Biochemist: This site on a Fructobacillus acetyltransferase mixes acidic and basic side chains with exposed leucines and aromatic rings. How does a minibinder satisfy the charges while covering the greasy patches?

The target sequence is: MNIRQATIEDAAAIHALAMAAFGRDQVPLTLIEQQLNFGRVTYLVMEDFSAFLSYRQTLDEVDLSFVAVKPNAQGKGLGQSLLQAMLAQLQDVTVYLEVAENNQVARHLYEKAGFQIYARREKYYHDGQTAIMMEKSL

The starting binder is: LKPRLNPDYFEMLLARFERALKRFLKMRDKIRSGKGEGGDEEKLQILAEYLIDIFNDMYEPPDQ

In silico complex, binder last:
């Protein structure tokens, strides 16, 4: 399984992957194109487009935006592989993310990678769910 | 401006905007208080650009 950084040529494939993984247009194509064209968001992709991860570094902080795995590729540790690939490329930063309280799969992924809860934000999501705010210092 | 976002992604971006703004204001206050270090003006500019990027992620630019 090979992981690489995406370029603008990958935008349509990433969008299709996100549609399959999220079941809705969570990450619009125009957003992906903007982020890849202007270079301040990093997308890591599996070469076969079975999964991707996106993040942005600003000074000593990193925001992890999305981790997506196609339904037929889930349960194979791809999210963990992408997360470890991102963490291996970073030093002297704190990585931040948000995850819905009831999203046990993603929470387990991040806890296993050493992320720790630092806050909760009630009614963060439109459906009234609480967000679990997590961080990891590198 | 056209909003491009579903509500949950919008809230994620708002939270990140809030954190970035706090970092920006703290850096500004550090510089204004005379405690600035070399490179702090550049860091302030980087934080300003990040705030702009978050806003642009929320909304499509006008048609060209």
């Amino acid at each position: 399984m090979n992981i690489r950084q995406a370029t603008i040529e990958d935008a349509a494939a990433i969008h299709a992957l996100a549609m399959a993984a999220f079941g809705r247009d969570q990450v619009p194509l125009t957003l992906i194109e903007q982020q890849l064209n202007f270079g301040r968001v990093t997308y890591l992709v599996m070469e076969d487009f079975s999964a991707f991860l996106s993040y942005r570094q600003t000074l000593d902080e990193v925001d992890l935006s999305f981790v997506a795995v196609k339904p037929n590729a889930q349960g194979k540790g791809l999210g963990q592989s992408l997360l470890q690939a991102m963490l291996a490329q970073l030093q002297d930063v704190t990585v931040y993310l948000e995850v819905a309280e009831n999203n046990q799969v993603a929470r387990h992924l991040y806890e296993k990678a050493g992320f720790q809860i630092y806050a909760r934000r009630e009614k963060y999501y439109h459906d009234g769910q609480t967000a679990i705010m997590m961080e990891k210092s590198l | 401006l056209k909003p491009r976002l579903n509500p949950d992604y919008f809230e994620m971006l708002l939270a990140r905007f809030e954190r970035a703004l706090k970092r920006f204001l703290k850096m500004r206050d550090k510089i204004r208080s005379g405690k600035g270090e070399g490179g702090d003006e550049e860091k302030l500019q980087i934080l300003a650009e990040y705030l702009i990027d978050i806003f642009n992620d929320m909304y499509e630019p006008p048609d060209q």

Structural biologist: It lays two helices and a loop across them. Every structure and binding outcome here comes from computation, not measurement.

Biochemist: Is binding enhanced by E11A?

Structural biologist: Yes, it is predicted to be, so the substitution stays. On the binder's first helix, Ala11 rests against target Tyr124, as glutamate does, and adds a backbone hydrogen bond to it. A small side chain may allow a closer fit.

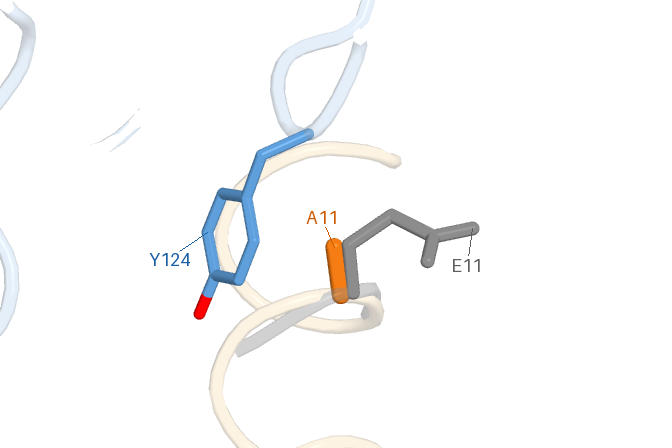
E11A beside target Tyr124, with the old side chain gray, the new one orange and the target blue. Each close-up shows one of several predicted models, with close polar atoms joined by dashes; only those that persist from model to model count as bonds in the text.

Biochemist: Were the binder to carry L47D, how would it fare against the best design so far?

Structural biologist: Likely worse, so Leu47 stays. This second-helix leucine packs against target Leu59, whereas aspartate only grazes Thr58 and Leu59. A carboxylate probably suits that greasy neighbour poorly.

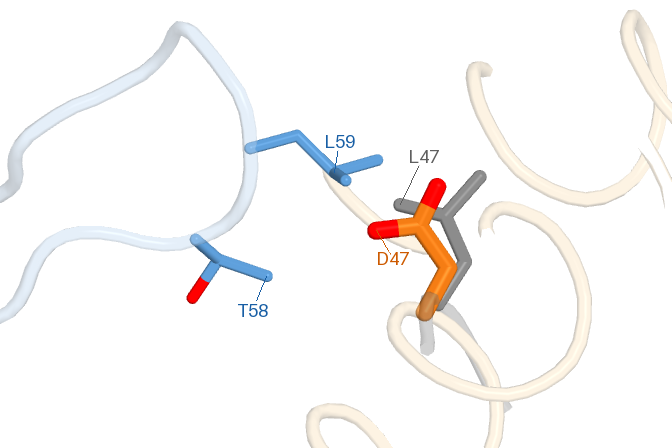
L47D with target Thr58 and Leu59.

Biochemist: I need something at least as good as the best design so far. Does E18I clear that bar?

Structural biologist: It matches it in the predictions, but isn't adopted. Isoleucine loses the first helix's salt bridge to target Arg121, suggesting that this pairing is dispensable.

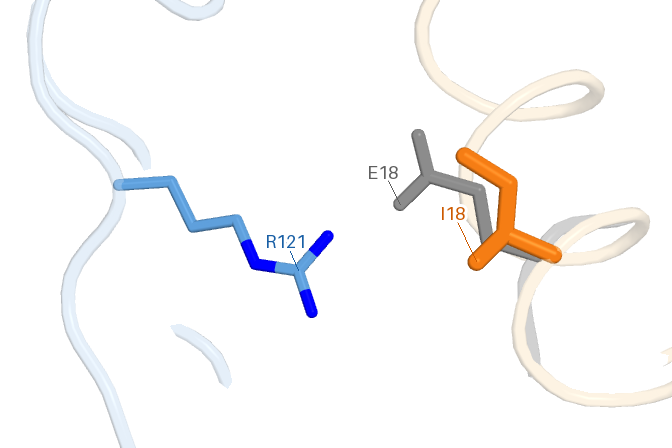
E18I with target Arg121.

Biochemist: Summarise the consequence of R23N+K43I.

Structural biologist: Reduced predicted binding, so neither is kept. Binder Arg23, on the first helix, forms salt bridges with target Asp60 and Glu61 and hydrogen-bonds to the Thr58 backbone. Asparagine manages only a hydrogen bond to Glu61. On the second helix, Ile43 largely loses lysine's contact with target Leu59. Either loss could matter.

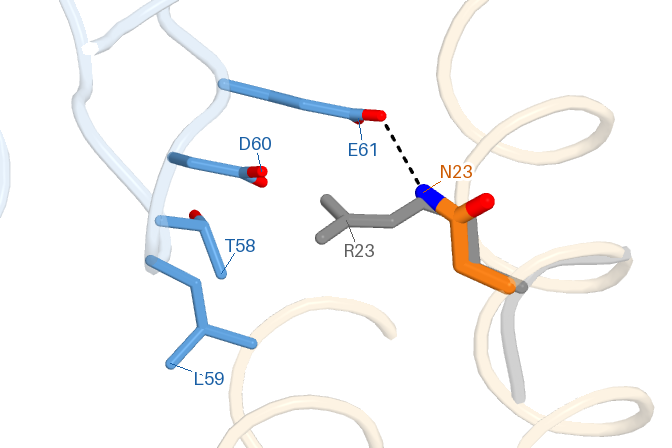
R23N with target Thr58, Leu59, Asp60 and Glu61.

Biochemist: Does M12Y+R23V enhance binding?

Structural biologist: No, predicted binding is greatly diminished, and both are dropped. First-helix Met12 lies against target Ser65 and Phe66, with a backbone hydrogen bond to Tyr124. Tyrosine instead contacts target Glu98 and the Leu64 backbone, while binder Val23 has no lasting partner. The rigid ring may fit methionine's space badly, but valine could share the blame.

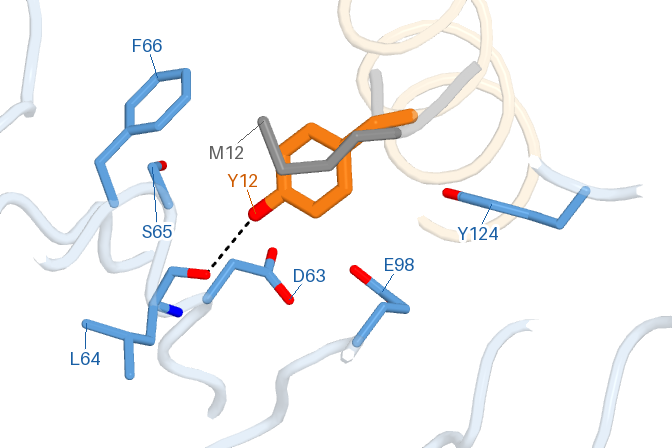
M12Y with target Leu64, Ser65, Phe66, Glu98 and Tyr124.

Biochemist: How would a design carrying Y50S+D53E fare?

Structural biologist: Likely on par, so nothing changes. Both sit on the second helix. Serine gives up tyrosine's contacts with target Arg56 and Asp63 but hydrogen-bonds to Thr58. Glutamate preserves aspartate's salt bridges to target Arg40 and Arg56.

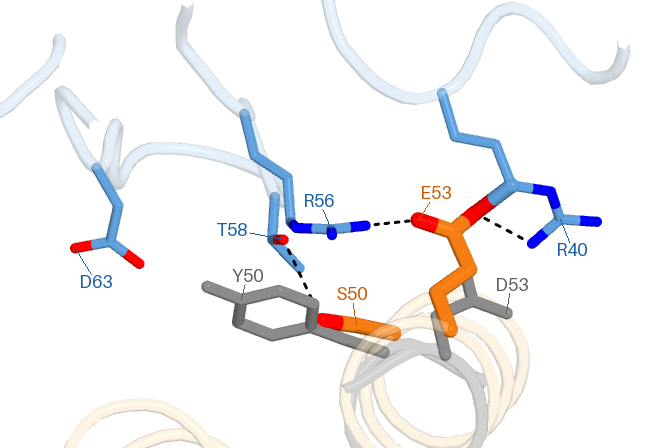
Y50S+D53E with target Arg40, Arg56, Thr58 and Asp63.

Biochemist: Does A15T+Y50A at least equal the best design so far?

Structural biologist: It is predicted to surpass it, and both carry forward. Binder Thr15 keeps alanine's packing against target Tyr124 and adds hydrogen bonds to Arg121 and Tyr124. Binder Ala50 retains only the contact with target Thr58. The new hydroxyl is a plausible cause, though neither substitution appears alone.

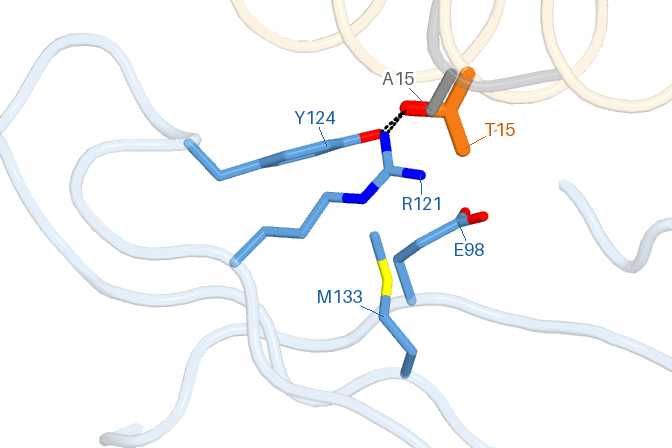
A15T with target Glu98, Arg121, Tyr124 and Met133.

Biochemist: What is the consequence of R4A+D53T?

Structural biologist: Reduced computed binding, so both are set aside. In the binder's loop, alanine loses Arg4's hydrogen bonds to target Thr30 and Gln34 and its contact with Leu31. Binder Thr53 replaces a salt bridge to target Arg40 with a hydrogen bond and packing. Their effects can't be separated.

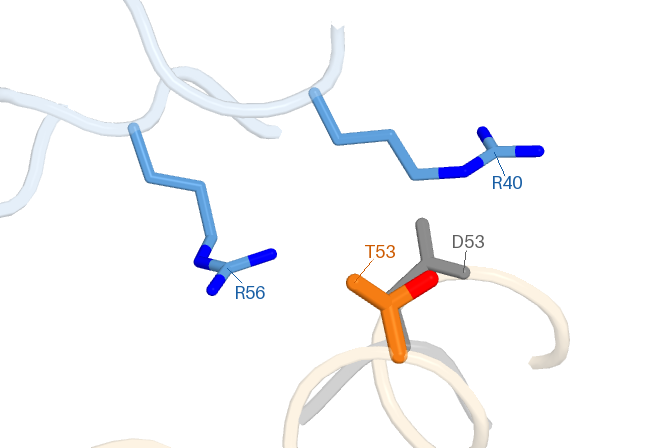
D53T with target Arg40 and Arg56.

Biochemist: Is binding enhanced by N6H+E18D?

Structural biologist: No, it is modelled as essentially unaltered, and neither is kept. The loop's His6 trades a hydrogen bond to target Gln26 for one to Arg24, and nestles against both and His126. Binder Asp18 loses the bridge to target Arg121, again with no evident net cost.

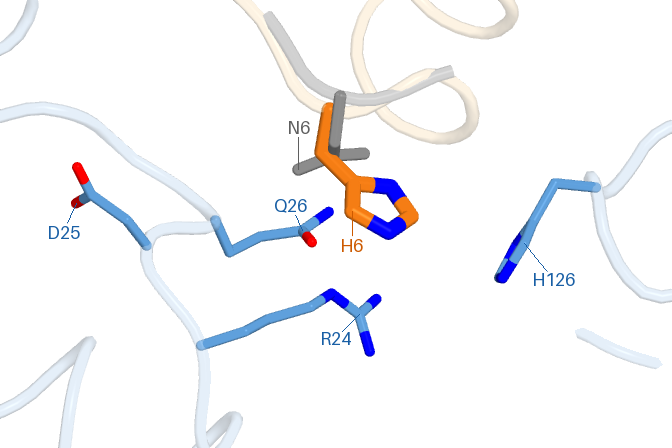
N6H with target Arg24, Asp25, Gln26 and His126.

Biochemist: Were the binder to carry Y9T+R16N, how would it compare?

Structural biologist: Likely better, and this becomes the best design so far. Both lie on the first helix. Thr9 gives up tyrosine's contacts with target Leu31 and Gln35, keeps Phe66, and hydrogen-bonds to the side chain and backbone of Gln26. Binder Asn16 still touches target Asp63, but loses arginine's salt bridge to Glu98 and hydrogen bond to the Leu64 backbone. The binder's Arg4 also loses its hydrogen bonds. The new bonds may compensate, but the contacts don't fully explain the gain.

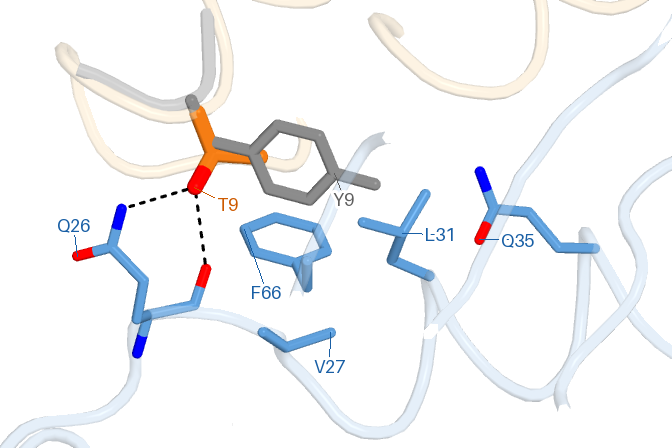
Y9T with target Gln26, Leu31, Gln35 and Phe66.

Biochemist: Does R4P+E49D clear that new bar?

Structural biologist: It is expected to match it, and isn't taken forward. Proline loses arginine's remaining contact, with target Leu31. On the second helix, the shorter Asp49 scarcely reaches target Arg40, glutamate's salt-bridge partner. Neither contact seems essential in this design.

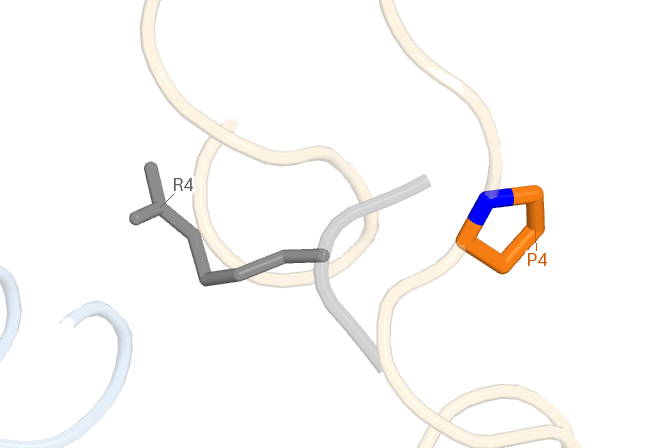
R4P, with the old binder laid onto the new pose and no target residue near enough to draw.

Biochemist: Sum up T15I+R19M for me.

Structural biologist: Reduced predicted binding, so Thr15 and Arg19 remain on the first helix. Isoleucine touches target Glu98 and Tyr124 but has no hydroxyl for hydrogen bonding. Methionine keeps arginine's contact with target Tyr96 but loses the salt bridges to Glu61 and Asp63. Polar chemistry probably matters at one or both positions.

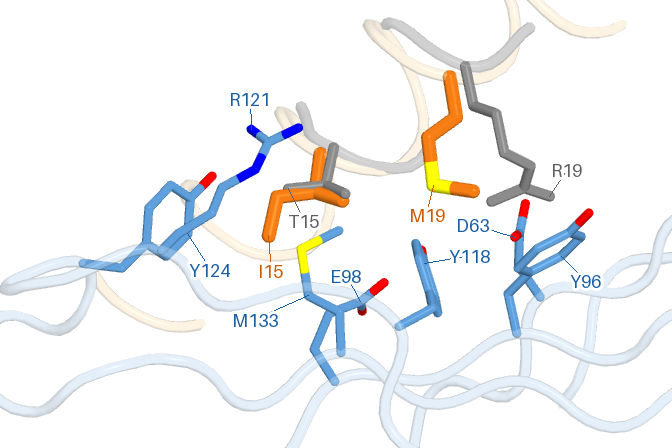
T15I+R19M with target Asp63, Tyr96, Glu98 and Tyr124.

Biochemist: Does R4K+R23A improve binding?

Structural biologist: No, the prediction is essentially unaltered, so neither is adopted. Lysine only brushes the target, and alanine gives up the salt bridges to target Asp60 and Glu61. Losing those bridges therefore seems insufficient to explain the earlier setbacks involving binder position 23.

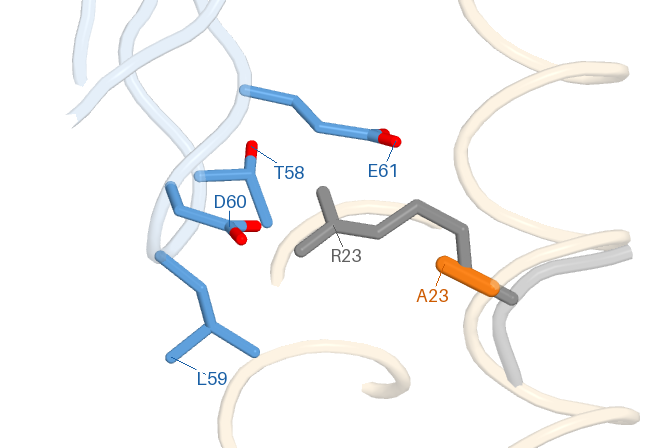
R23A with target Thr58, Leu59, Asp60 and Glu61.

Biochemist: How would N6L+N56Y fare?

Structural biologist: Likely on par, so both asparagines stay. Binder Leu6 exchanges hydrogen bonds to the backbone of target Asp25 and Gln26 for packing against them and Arg24. The second helix's Tyr56 bonds to target Gln34 through its own backbone, leaving the ring no evident role.

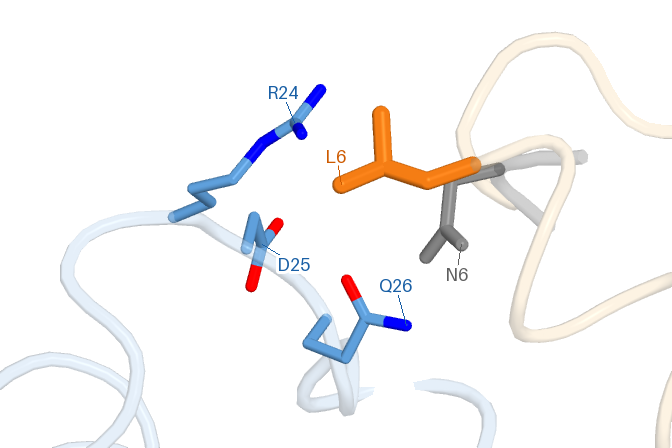
N6L with target Arg24, Asp25 and Gln26.

Biochemist: Is D53I at least as good as the best design so far?

Structural biologist: Yes, a predicted match, though it isn't retained. Isoleucine leans against target Arg40 instead of forming a salt bridge, so charge appears optional here.

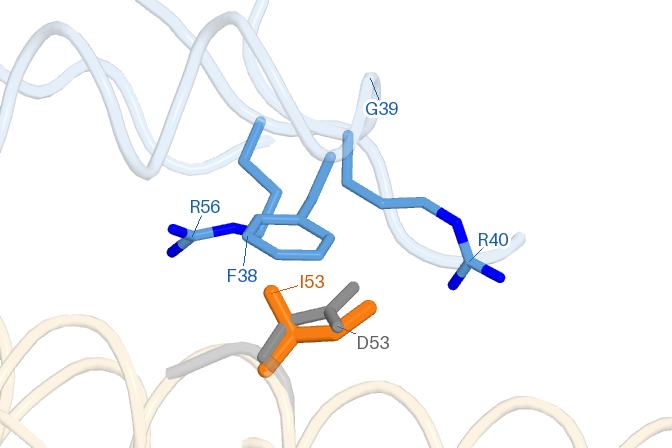
D53I with target Phe38, Gly39, Arg40 and Arg56.

Biochemist: Summarise the consequence of L5V+R23M.

Structural biologist: Enhanced predicted binding, and both are kept. In the binder's loop, Val5 touches target Pro28 and Leu31, as leucine does. Binder Met23 replaces arginine's polar interactions with packing along target Thr58, Leu59 and Glu61. A flexible nonpolar chain may suit that stretch, although valine could also contribute.

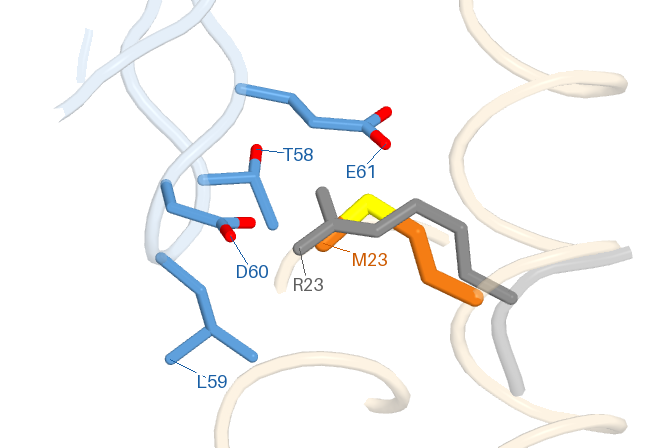
R23M with target Thr58, Leu59, Asp60 and Glu61.

Biochemist: Which design ranks highest overall?

Structural biologist: The one carrying L5V+Y9T+E11A+A15T+R16N+R23M+Y50A. It is predicted to bind far better than the start, with a confidently modelled interface.

Its sequence is: LKPRVNPDTFAMLLTNFERALKMFLKMRDKIRSGKGEGGDEEKLQILAEALIDIFNDMYEPPDQ

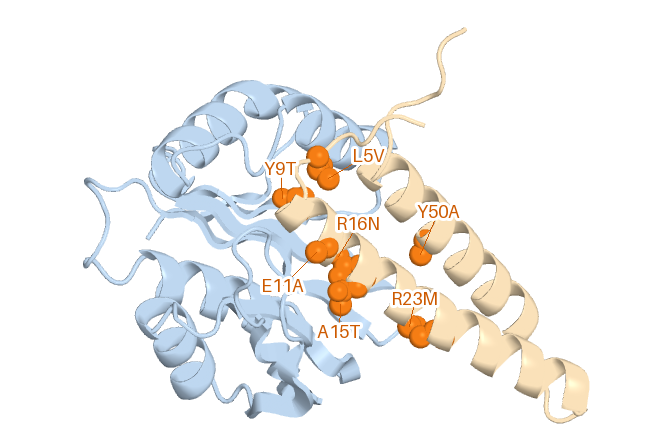
The final complex, with the target pale blue, the binder pale orange and side chains that differ from the start as orange spheres.

Biochemist: So what does this target want from a binder?

Structural biologist: The predictions favor a first helix with small Ala11 against target Tyr124, hydrogen-bonding threonines at 9 and 15, and flexible methionines at 12 and 23. The binder's Asp8 and Arg19 pair with target Arg24 and Asp63, respectively. On the second helix, they favor nonpolar Leu47 against target Leu59, while alanine suffices at 50 and binder Asp57 pairs with target Arg56.

They argue against aspartate at binder position 47, tyrosine at 12 combined with valine at 23, and making both 15 and 19 nonpolar. The salt bridges from 18 and 53 look optional. Of the favored residues, only Ala11 and Leu47 are supported by single substitutions; the others rest on paired changes or modelled contacts.